# Side-chain edits in a nanobody directed at a mycobacterial DUF732 protein

The site on this DUF732 domain-containing protein from Mycobacterium posed a mixed chemical problem. A helix presented acidic groups alongside small and aliphatic residues, and the following loop placed an arginine beside a proline. A binder had to accommodate charges of both signs and the nonpolar surface between them.

Target sequence: MALLAIGYAPAPAAHADATENLLSAVAQARAGTSCGALRPNPVVDQVAAKINQSTQDYMEHRATQTPLYDPLTGLKILGYGGSKASLLQGASTSDADSIKALILQGYNKIPDCTFADIGANMQQNERTGYWLTAVVLAGP

Starting nanobody (VHH): DVQLQASGGGSVQAGGSLRLSCVASQNLTTNNLVGWYRQVPGSQRERVALILSDSEYDAGSVEGRFTISRDNAKNSIYLQMNNLKPEDSAVYYCRAFKGGSYWGQGTQVTVSS

Here is the predicted structure of the unmutated complex.
């Protein structure tokens, strides 16, 4: 898709820790289950980032279409070889609370051992201060 | 509460290689995210590479020249740095996530032309 250049800005250095905190929080929730550890995957990251950006664009009235909610279509377009995906999302004025909301939403997906791969994205809306989180879980 | 001891930095000519090591004071598992970061004076720390489980995830800024690895039996995290460039000169910090986030003390890498 040719839209990457329009919606992308360089991440500020002050936001460098946000995605790591999100990844670590999901990994810790996964560690409490019988499942193996999730593996970060660059294609899955790209899908999480695209979905999160579409939500931001919709909130800022830069897009007339509703945000993207279907991670599997994006994964297949980008060449991911699996057929299963789930999207988790959170939003809050606090980065920690946005992550917590995502973890709570994922209460029955994080323990699903058929998910093997993870991608994650966090963005802060500069106008509203809201932290938007997106995680895509993917598997065969 | 996790202490991390980084080592392996030094001076090297451009094109050379270094291997950084970081030893943790507590056991780390495949669900503990670990990584390497670097900082040039006057700038914020930047992510260099992360590893969770057996899957490495690097920032694109190093163009695949660095490889992160871990040895959980030795509580150790490594960064193999190849084809070093002067712009790689920085203090390199290891980091581990276990309950909270913990940083090593840093090891200086200096790459000369």
């Amino acid at each position: 898709m040719a839209l990457l250049a329009i919606g992308y800005a360089p991440a500020p250095a002050a936001h460098a820790d946000a995605t790591e905190n999100l990844l670590s929080a999901v990994a810790q929730a996964r560690a409490g289950t019988s499942c193996g550890a999730l593996r970060p995957n660059p294609v899955v990251d790209q899908v999480a980032a695209k979905i999160n950006q579409s939500t931001q664009d919709y909130m800022e009235h830069r897009a007339t279409q509703t945000p993207l909610y279907d991670p599997l279509t994006g994964l297949k377009i980008l060449g991911y070889g699996g057929s299963k995906a789930s999207l988790l999302q959170g939003a809050s004025t606090s980065d920690a609370d946005s992550i917590k909301a995502l973890i709570l939403q994922g209460y029955n997906k994080i323990p699903d051992c058929t998910f093997a791969d993870i991608g994650a994205n966090m963005q802060q809306n500069e106008r509203t201060g809201y932290w938007l989180t997106a995680v895509v879980l993917a598997g065969p | 509460d996790v202490q991390l001891q980084a080592s392996g930095g030094g001076s090297v000519q451009a094109g050379g290689s270094l291997r950084l090591s970081c030893v943790a004071s507590q056991n780390l598992t495949t669900n503990n995210l670990v990584g390497w970061y670097r900082q040039v004076p006057g700038s914020q720390r930047e992510r260099v590479a992360l590893i969770l489980s057996d899957s490495e995830y690097d920032a694109g800024s190093v163009e695949g020249r660095f490889t992160i690895s871990r040895d959980n039996a030795k509580n150790s995290i490594y960064l193999q740095m190849n084809n070093l460039k002067p712009e790689d000169s920085a203090v390199y910090y290891c980091r581990a996530f276990k309950g909270g986030s913990y940083w090593g003390q840093g090891t200086q890498v200096t790459v000369s032309s």

All structures and binding outcomes described here were computed, and no measurement stands behind them. Residues are numbered sequentially along each chain, not by an antibody scheme.

In the starting model, binder Leu33, Tyr37, Arg47, Leu50 and Phe97 converged on target Glu20, while the binder's CDR1 and CDR2 loops reached the end of the helix and the loop beyond. Each mutant was built on, and compared with, the best design so far, termed the template.

## Asn31Tyr

Binder Asn31, in CDR1, made a backbone hydrogen bond with target Gln28 and lay against Ala31 and Ala37. The Asn31Tyr mutant was predicted to bind much worse. No reliable complex emerged, possibly because the space beside these alanines was too shallow for a ring.

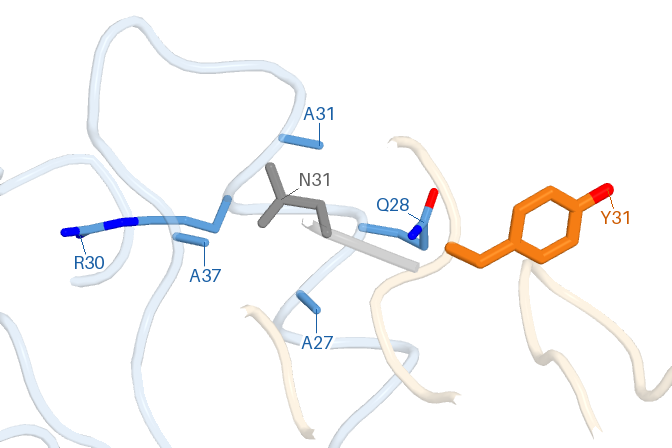
Asn31Tyr laid onto the template pose near target Gln28, Ala31 and Ala37, with the old side chain gray, the new one orange and target residues blue. Each close-up shows one of several predicted models, with close polar atoms joined by dashes; the text counts only contacts that most of the models share.

## Leu50Glu

Binder Leu50, in CDR2, rested against target Glu20. Leu50Glu was classified by prediction as strongly affinity-reducing. Its placement on the target was uncertain. A carboxylate here would probably repel Glu20 and be costly to shield from water.

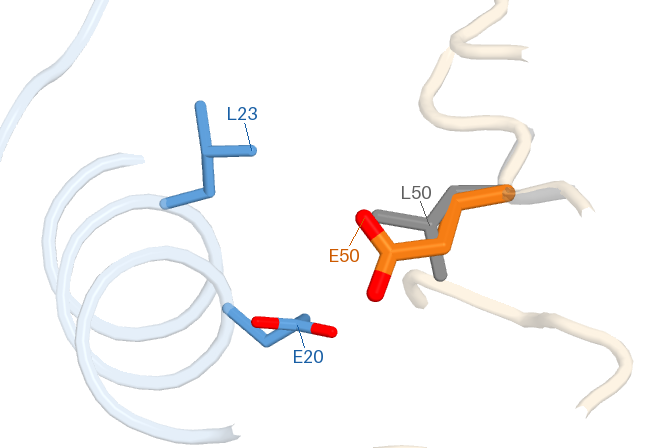
Leu50Glu laid onto the template pose beside target Glu20 and Leu23.

## Asn31Phe

This edit replaced the amide of binder Asn31, next to target Gln28, Ala31 and Ala37, with a nonpolar ring. In the model, Asn31Phe looked like a large step backward and gave no dependable pose. Since phenylalanine fared like tyrosine, ring bulk or loss of the amide was a likelier cause than the tyrosine hydroxyl.

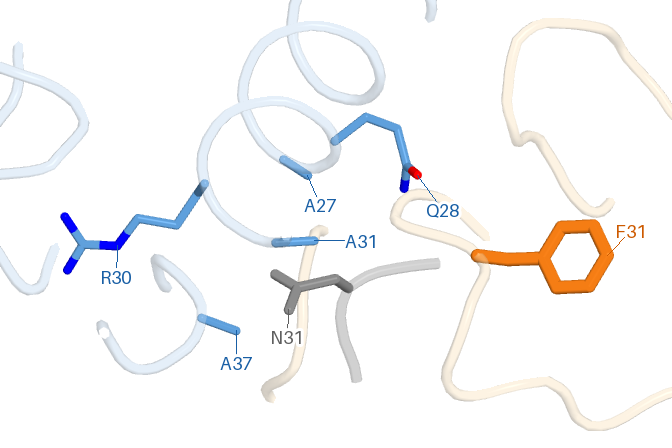
Asn31Phe laid onto the template pose near target Gln28, Ala31 and Ala37.

## Ser53Gly

Binder Ser53, in CDR2, touched Ala37 in the target loop. Ser53Gly sharply lowered the predicted affinity, and the binding mode was left unresolved. Glycine may have both removed a small contact and made CDR2 too flexible.

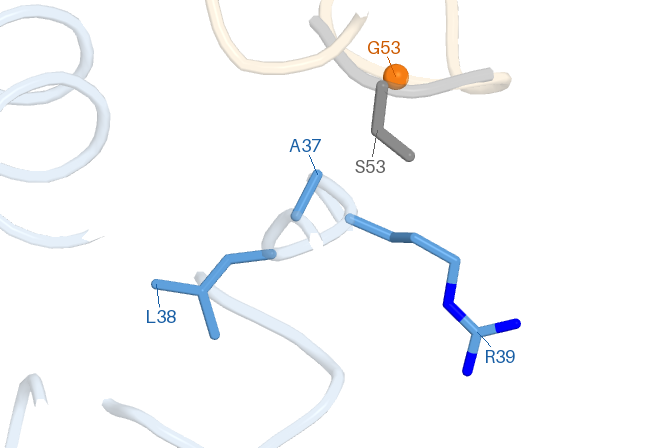
Ser53Gly with target Ala37, Leu38 and Arg39.

## Asn31Thr

Here binder Asn31, which met the end of the target helix at Gln28 and Ala31, was exchanged for another small polar residue. The computed verdict on Asn31Thr was severe impairment, with no trustworthy pose. Bulk alone could therefore not explain this position. All three replacements removed the amide, suggesting that asparagine's particular shape or hydrogen bonding supported CDR1.

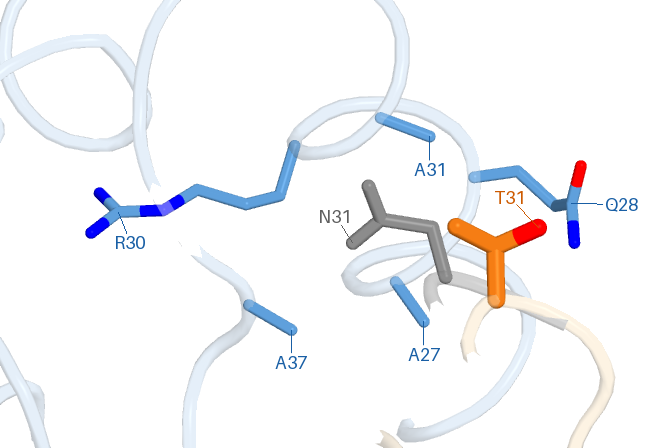
Asn31Thr with target Ala27, Gln28, Ala31 and Ala37.

## Arg95Ser

Binder Arg95, at the base of CDR3, formed a salt bridge with target Asp17. Relative to the template, Arg95Ser produced far looser predicted binding. The complex could not be modelled with confidence. Serine presumably lacked both the reach and the charge to engage the acidic part of the helix.

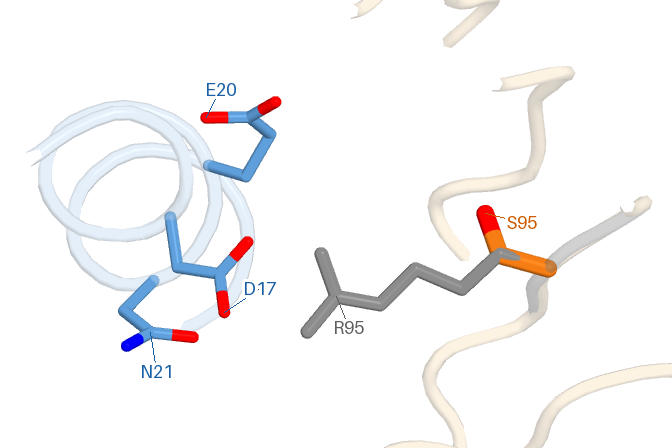
Arg95Ser laid onto the template pose near target Asp17, Glu20 and Asn21.

## Phe97Asn

Binder Phe97, in CDR3, covered target Glu20 and Ser24, one helical turn apart. The Phe97Asn mutant was expected to bind much more weakly, and its orientation was uncertain. A small amide probably could not replace the broad face that the ring laid on the helix.

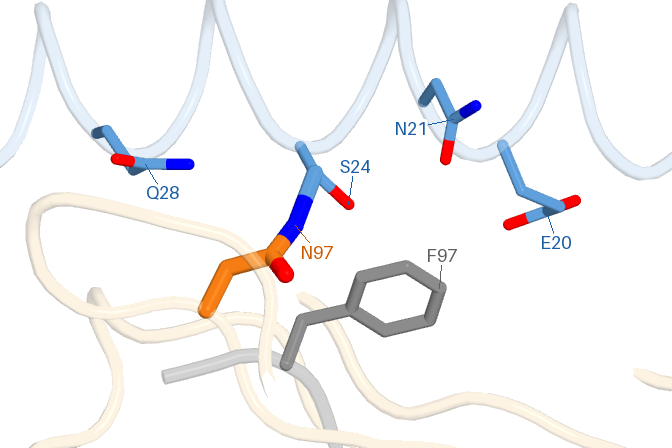
Phe97Asn with target Glu20, Asn21 and Ser24.

## Arg95Lys

This edit kept a positive charge where binder Arg95 paired with target Asp17. Arg95Lys fell into the strongly affinity-reducing class of predictions, without a credible pose. Charge alone thus appeared insufficient. Arginine's longer reach and planar guanidinium, which can donate hydrogen bonds in several directions, may have been needed.

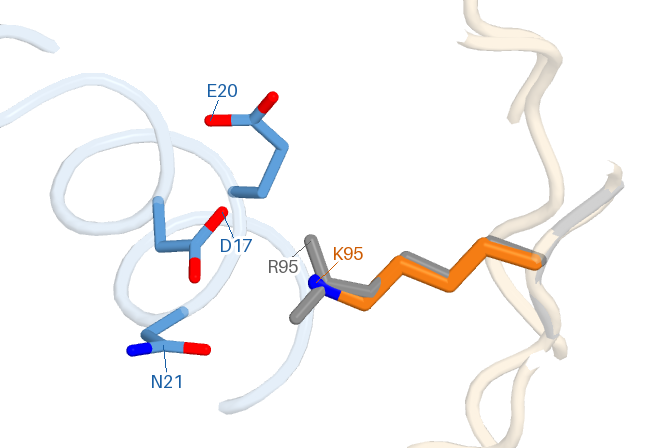
Arg95Lys laid onto the template pose near target Asp17 and Glu20.

## Phe97Val

The ring of binder Phe97, lying over target Glu20 and Ser24, gave way to a smaller nonpolar group. Phe97Val appeared to be a major setback for predicted binding. No well-defined complex was obtained. Taken with the asparagine mutant, this suggested that the ring's size and shape mattered beyond its hydrophobicity.

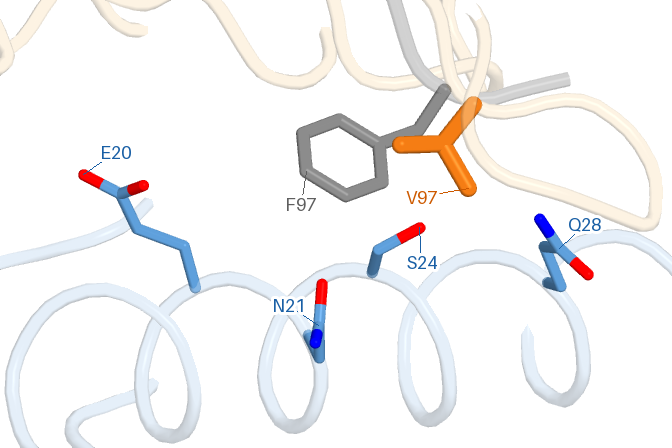
Phe97Val with target Glu20, Asn21 and Ser24.

## Tyr57Ala

Binder Tyr57, in CDR2, leaned on target Pro40 and hydrogen-bonded to Asp45. Tyr57Ala greatly reduced the computed affinity and left the pose in doubt. Truncation would have removed both the packing and the hydrogen bond, so this mutant could not show which mattered.

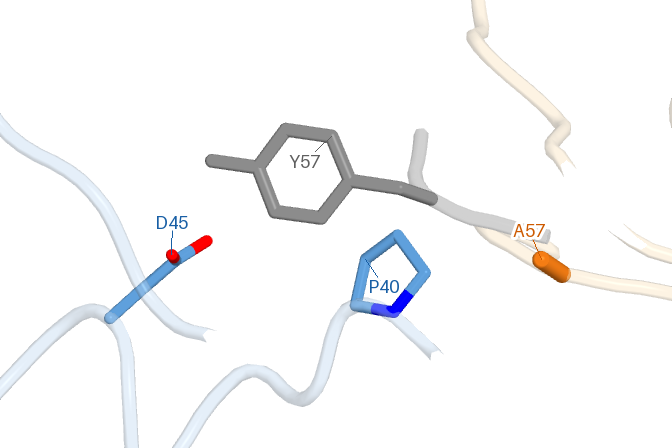
Tyr57Ala laid onto the template pose beside target Pro40 and Asp45.

## Ser55Tyr

Binder Ser55, in CDR2, sat against target Arg39. For Ser55Tyr, the prediction was marked impairment of binding, and no reliable arrangement was found. Although aromatic rings can stack on arginine, this turn may have lain too close to the target loop to admit one.

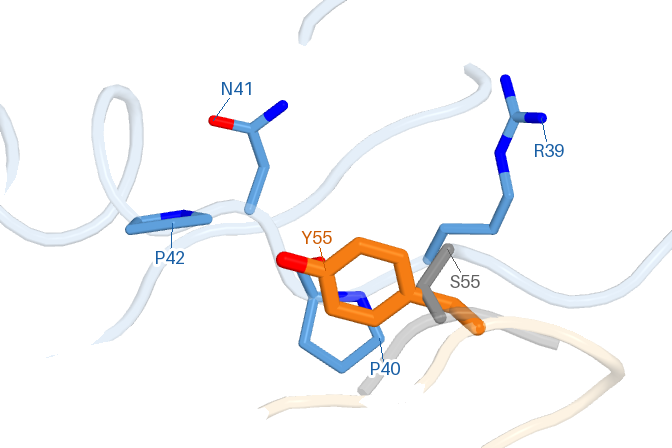
Ser55Tyr with target Arg39, Pro40, Asn41 and Pro42.

## Tyr57Met

This edit put a flexible thioether in place of binder Tyr57, the partner of target Pro40 and Asp45. Compared with the template, Tyr57Met produced tighter predicted binding, and the mutant became the new template.

The pose shifted. Met57 gave up Asp45, retained Pro40 and reached target Leu23, while binder Ser55 gained packing against Pro40 and a hydrogen bond to its backbone. The Asp45 hydrogen bond was evidently dispensable. Together with the alanine result, this suggested a need for a side chain long enough to cover the nonpolar patch, with methionine's flexibility perhaps letting CDR2 settle more closely.

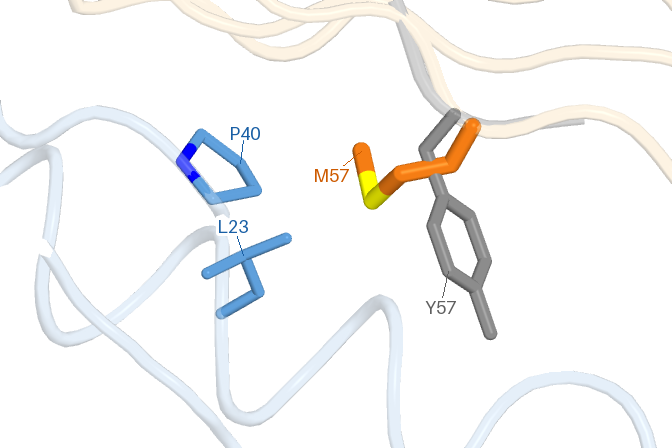
Tyr57Met with target Leu23 and Pro40, the old binder laid onto the new pose.

## Phe97Arg

In the Met57 template, binder Phe97 still lay across target Glu20 and Ser24. The Phe97Arg mutant was predicted to bind far less well.

It adopted a different pose, in which Arg97 formed a salt bridge with target Glu20, hydrogen-bonded to Asn21 and packed against Asp17, also bonding to that residue's backbone. These polar contacts apparently did not compensate for the lost ring and the rearranged interface. An attractive local charge pair was no guarantee of a better complex.

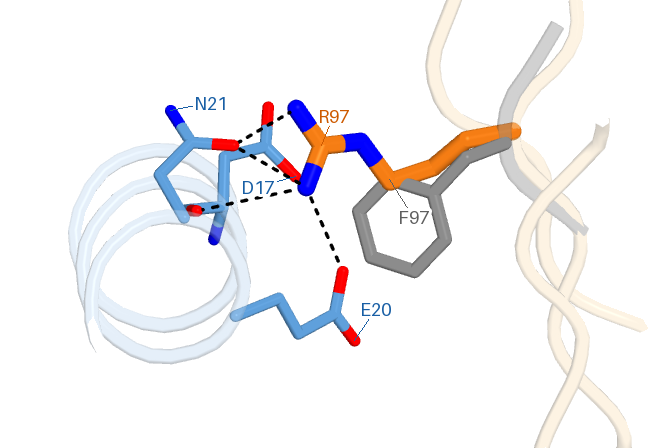
Phe97Arg with target Asp17, Glu20 and Asn21, the old binder laid onto the new pose.

## Thr30Ala

Binder Thr30, in CDR1, only grazed target Ala37. Thr30Ala was classified by prediction as strongly affinity-enhancing, and it was carried forward with Met57 as the template.

Ala30 made similarly marginal contact with Ala37, so the contacts did not explain the gain. Removing a β-branched side chain may have eased the conformation of CDR1 next to binder Asn31, but this remained conjecture.

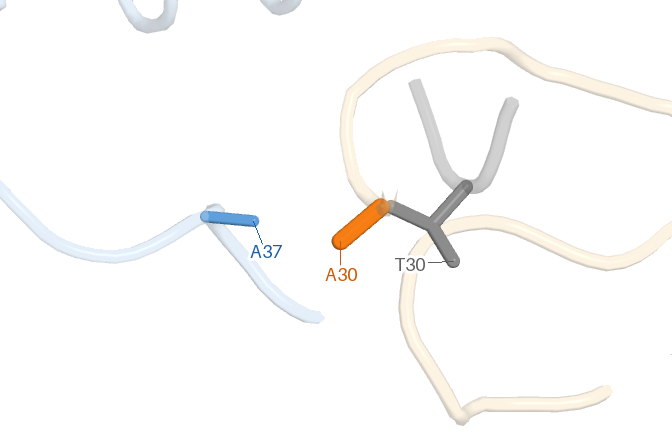
Thr30Ala beside target Ala37.

## Leu52Gln

In the Ala30/Met57 template, Leu52 of CDR2 nestled among target Leu23, Ala27 and Pro40. Leu52Gln looked like a substantial loss in the model, and no convincing pose remained. The edit probably forced an amide into a nonpolar patch with few hydrogen-bonding partners.

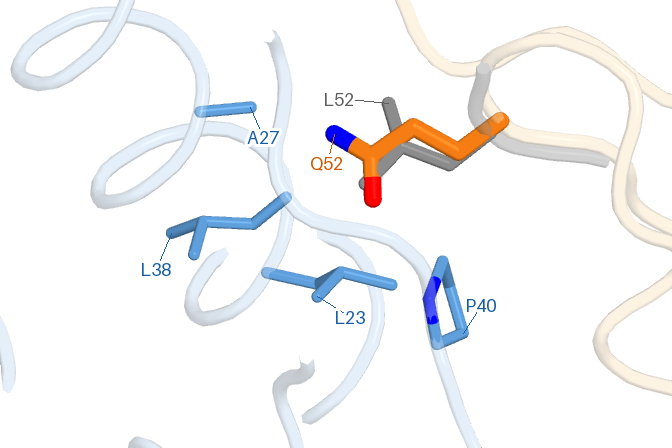
Leu52Gln laid onto the template pose among target Leu23, Ala27, Leu38 and Pro40.

## Phe97Pro

This edit exchanged binder Phe97, which covered target Glu20 and Ser24, for a residue that restricts the backbone. Phe97Pro steeply lowered the expected affinity and gave no settled binding mode. Proline may have distorted CDR3, but loss of the aromatic face was the explanation common to every replacement here.

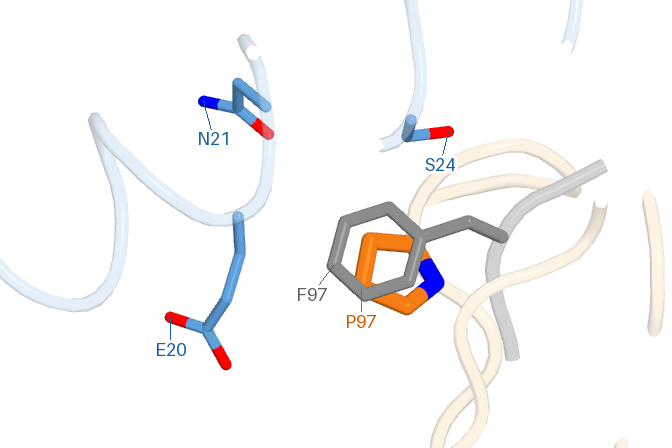
Phe97Pro laid onto the template pose near target Glu20, Asn21 and Ser24.

## Asp54Trp

In the template, Asp54 of CDR2 formed a salt bridge with target Arg39. The computed verdict on Asp54Trp was a large impairment, with the complex poorly defined. Tryptophan removed the complementary charge and added bulk to the turn, and either change could have been responsible.

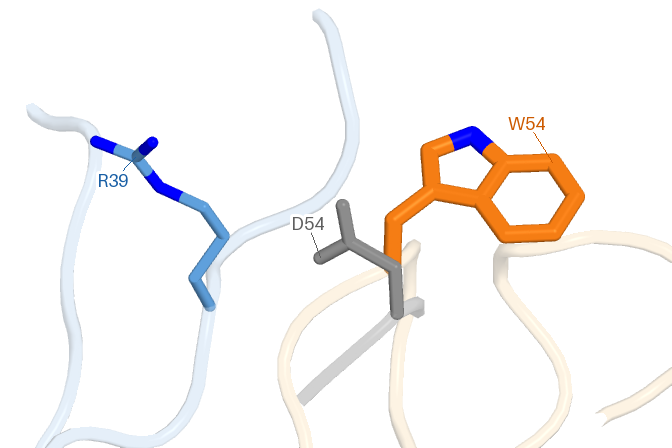
Asp54Trp beside target Arg39.

## Arg95Gln

In this template, binder Arg95 made salt bridges with both target Asp17 and Glu20. By comparison, Arg95Gln produced much looser predicted binding and no dependable pose. Neutral glutamine could form neither salt bridge. With the serine and lysine mutants, this pointed to a need for both the charge and the geometry of arginine.

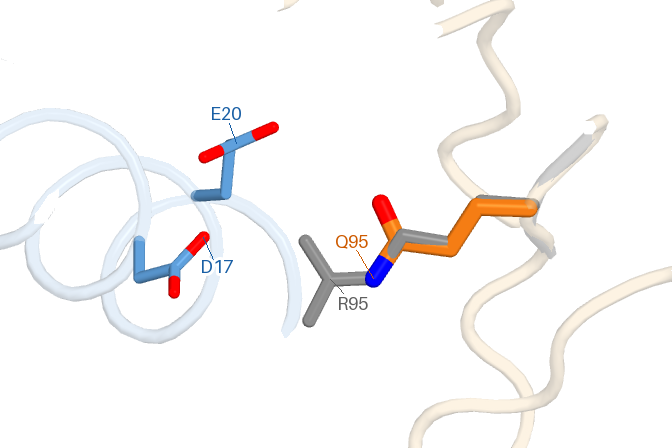
Arg95Gln laid onto the template pose near target Asp17 and Glu20.

## The final design and what this target wanted

The best design overall was Thr30Ala/Tyr57Met. It was predicted to bind far better than the starting nanobody, and its interface was modelled with confidence.

Final sequence: DVQLQASGGGSVQAGGSLRLSCVASQNLTANNLVGWYRQVPGSQRERVALILSDSEMDAGSVEGRFTISRDNAKNSIYLQMNNLKPEDSAVYYCRAFKGGSYWGQGTQVTVSS

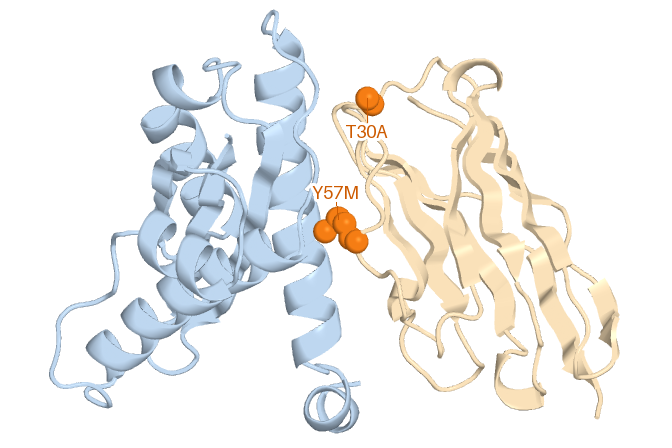
The whole final complex, with the target pale blue, the binder pale orange and the side chains of Thr30Ala/Tyr57Met as orange spheres.

At the acidic part of the helix, the predictions favored arginine at binder position 95, pairing with target Asp17 and Glu20, and phenylalanine at 97, covering Glu20 and Ser24. Binder Leu33, Tyr37 and Leu50 completed the surroundings of Glu20, although of these only Leu50 was edited.

The nonpolar patch of target Leu23, Ala27 and Pro40 was best served by binder Leu52 and Met57. Along the target loop, the models favored small polar residues: binder Ser53 near Ala37, Asp54 opposite Arg39, and Ser55 bonded to the Pro40 backbone. In CDR1 they favored alanine at 30 and asparagine at 31, the latter packed against target Ala27, Ala31 and Ala37. Its initial hydrogen bond with Gln28 was absent from the final model.

The predictions argued against aromatic rings at binder positions 31, 54 and 55, an acid at 50, an amide at 52, and truncation at 53 or 57. They also disfavored every replacement tried for Asn31, Arg95 and Phe97, including seemingly conservative ones. Because most of these mutants lacked a reliable pose, the preferences were better supported than the mechanisms proposed for them.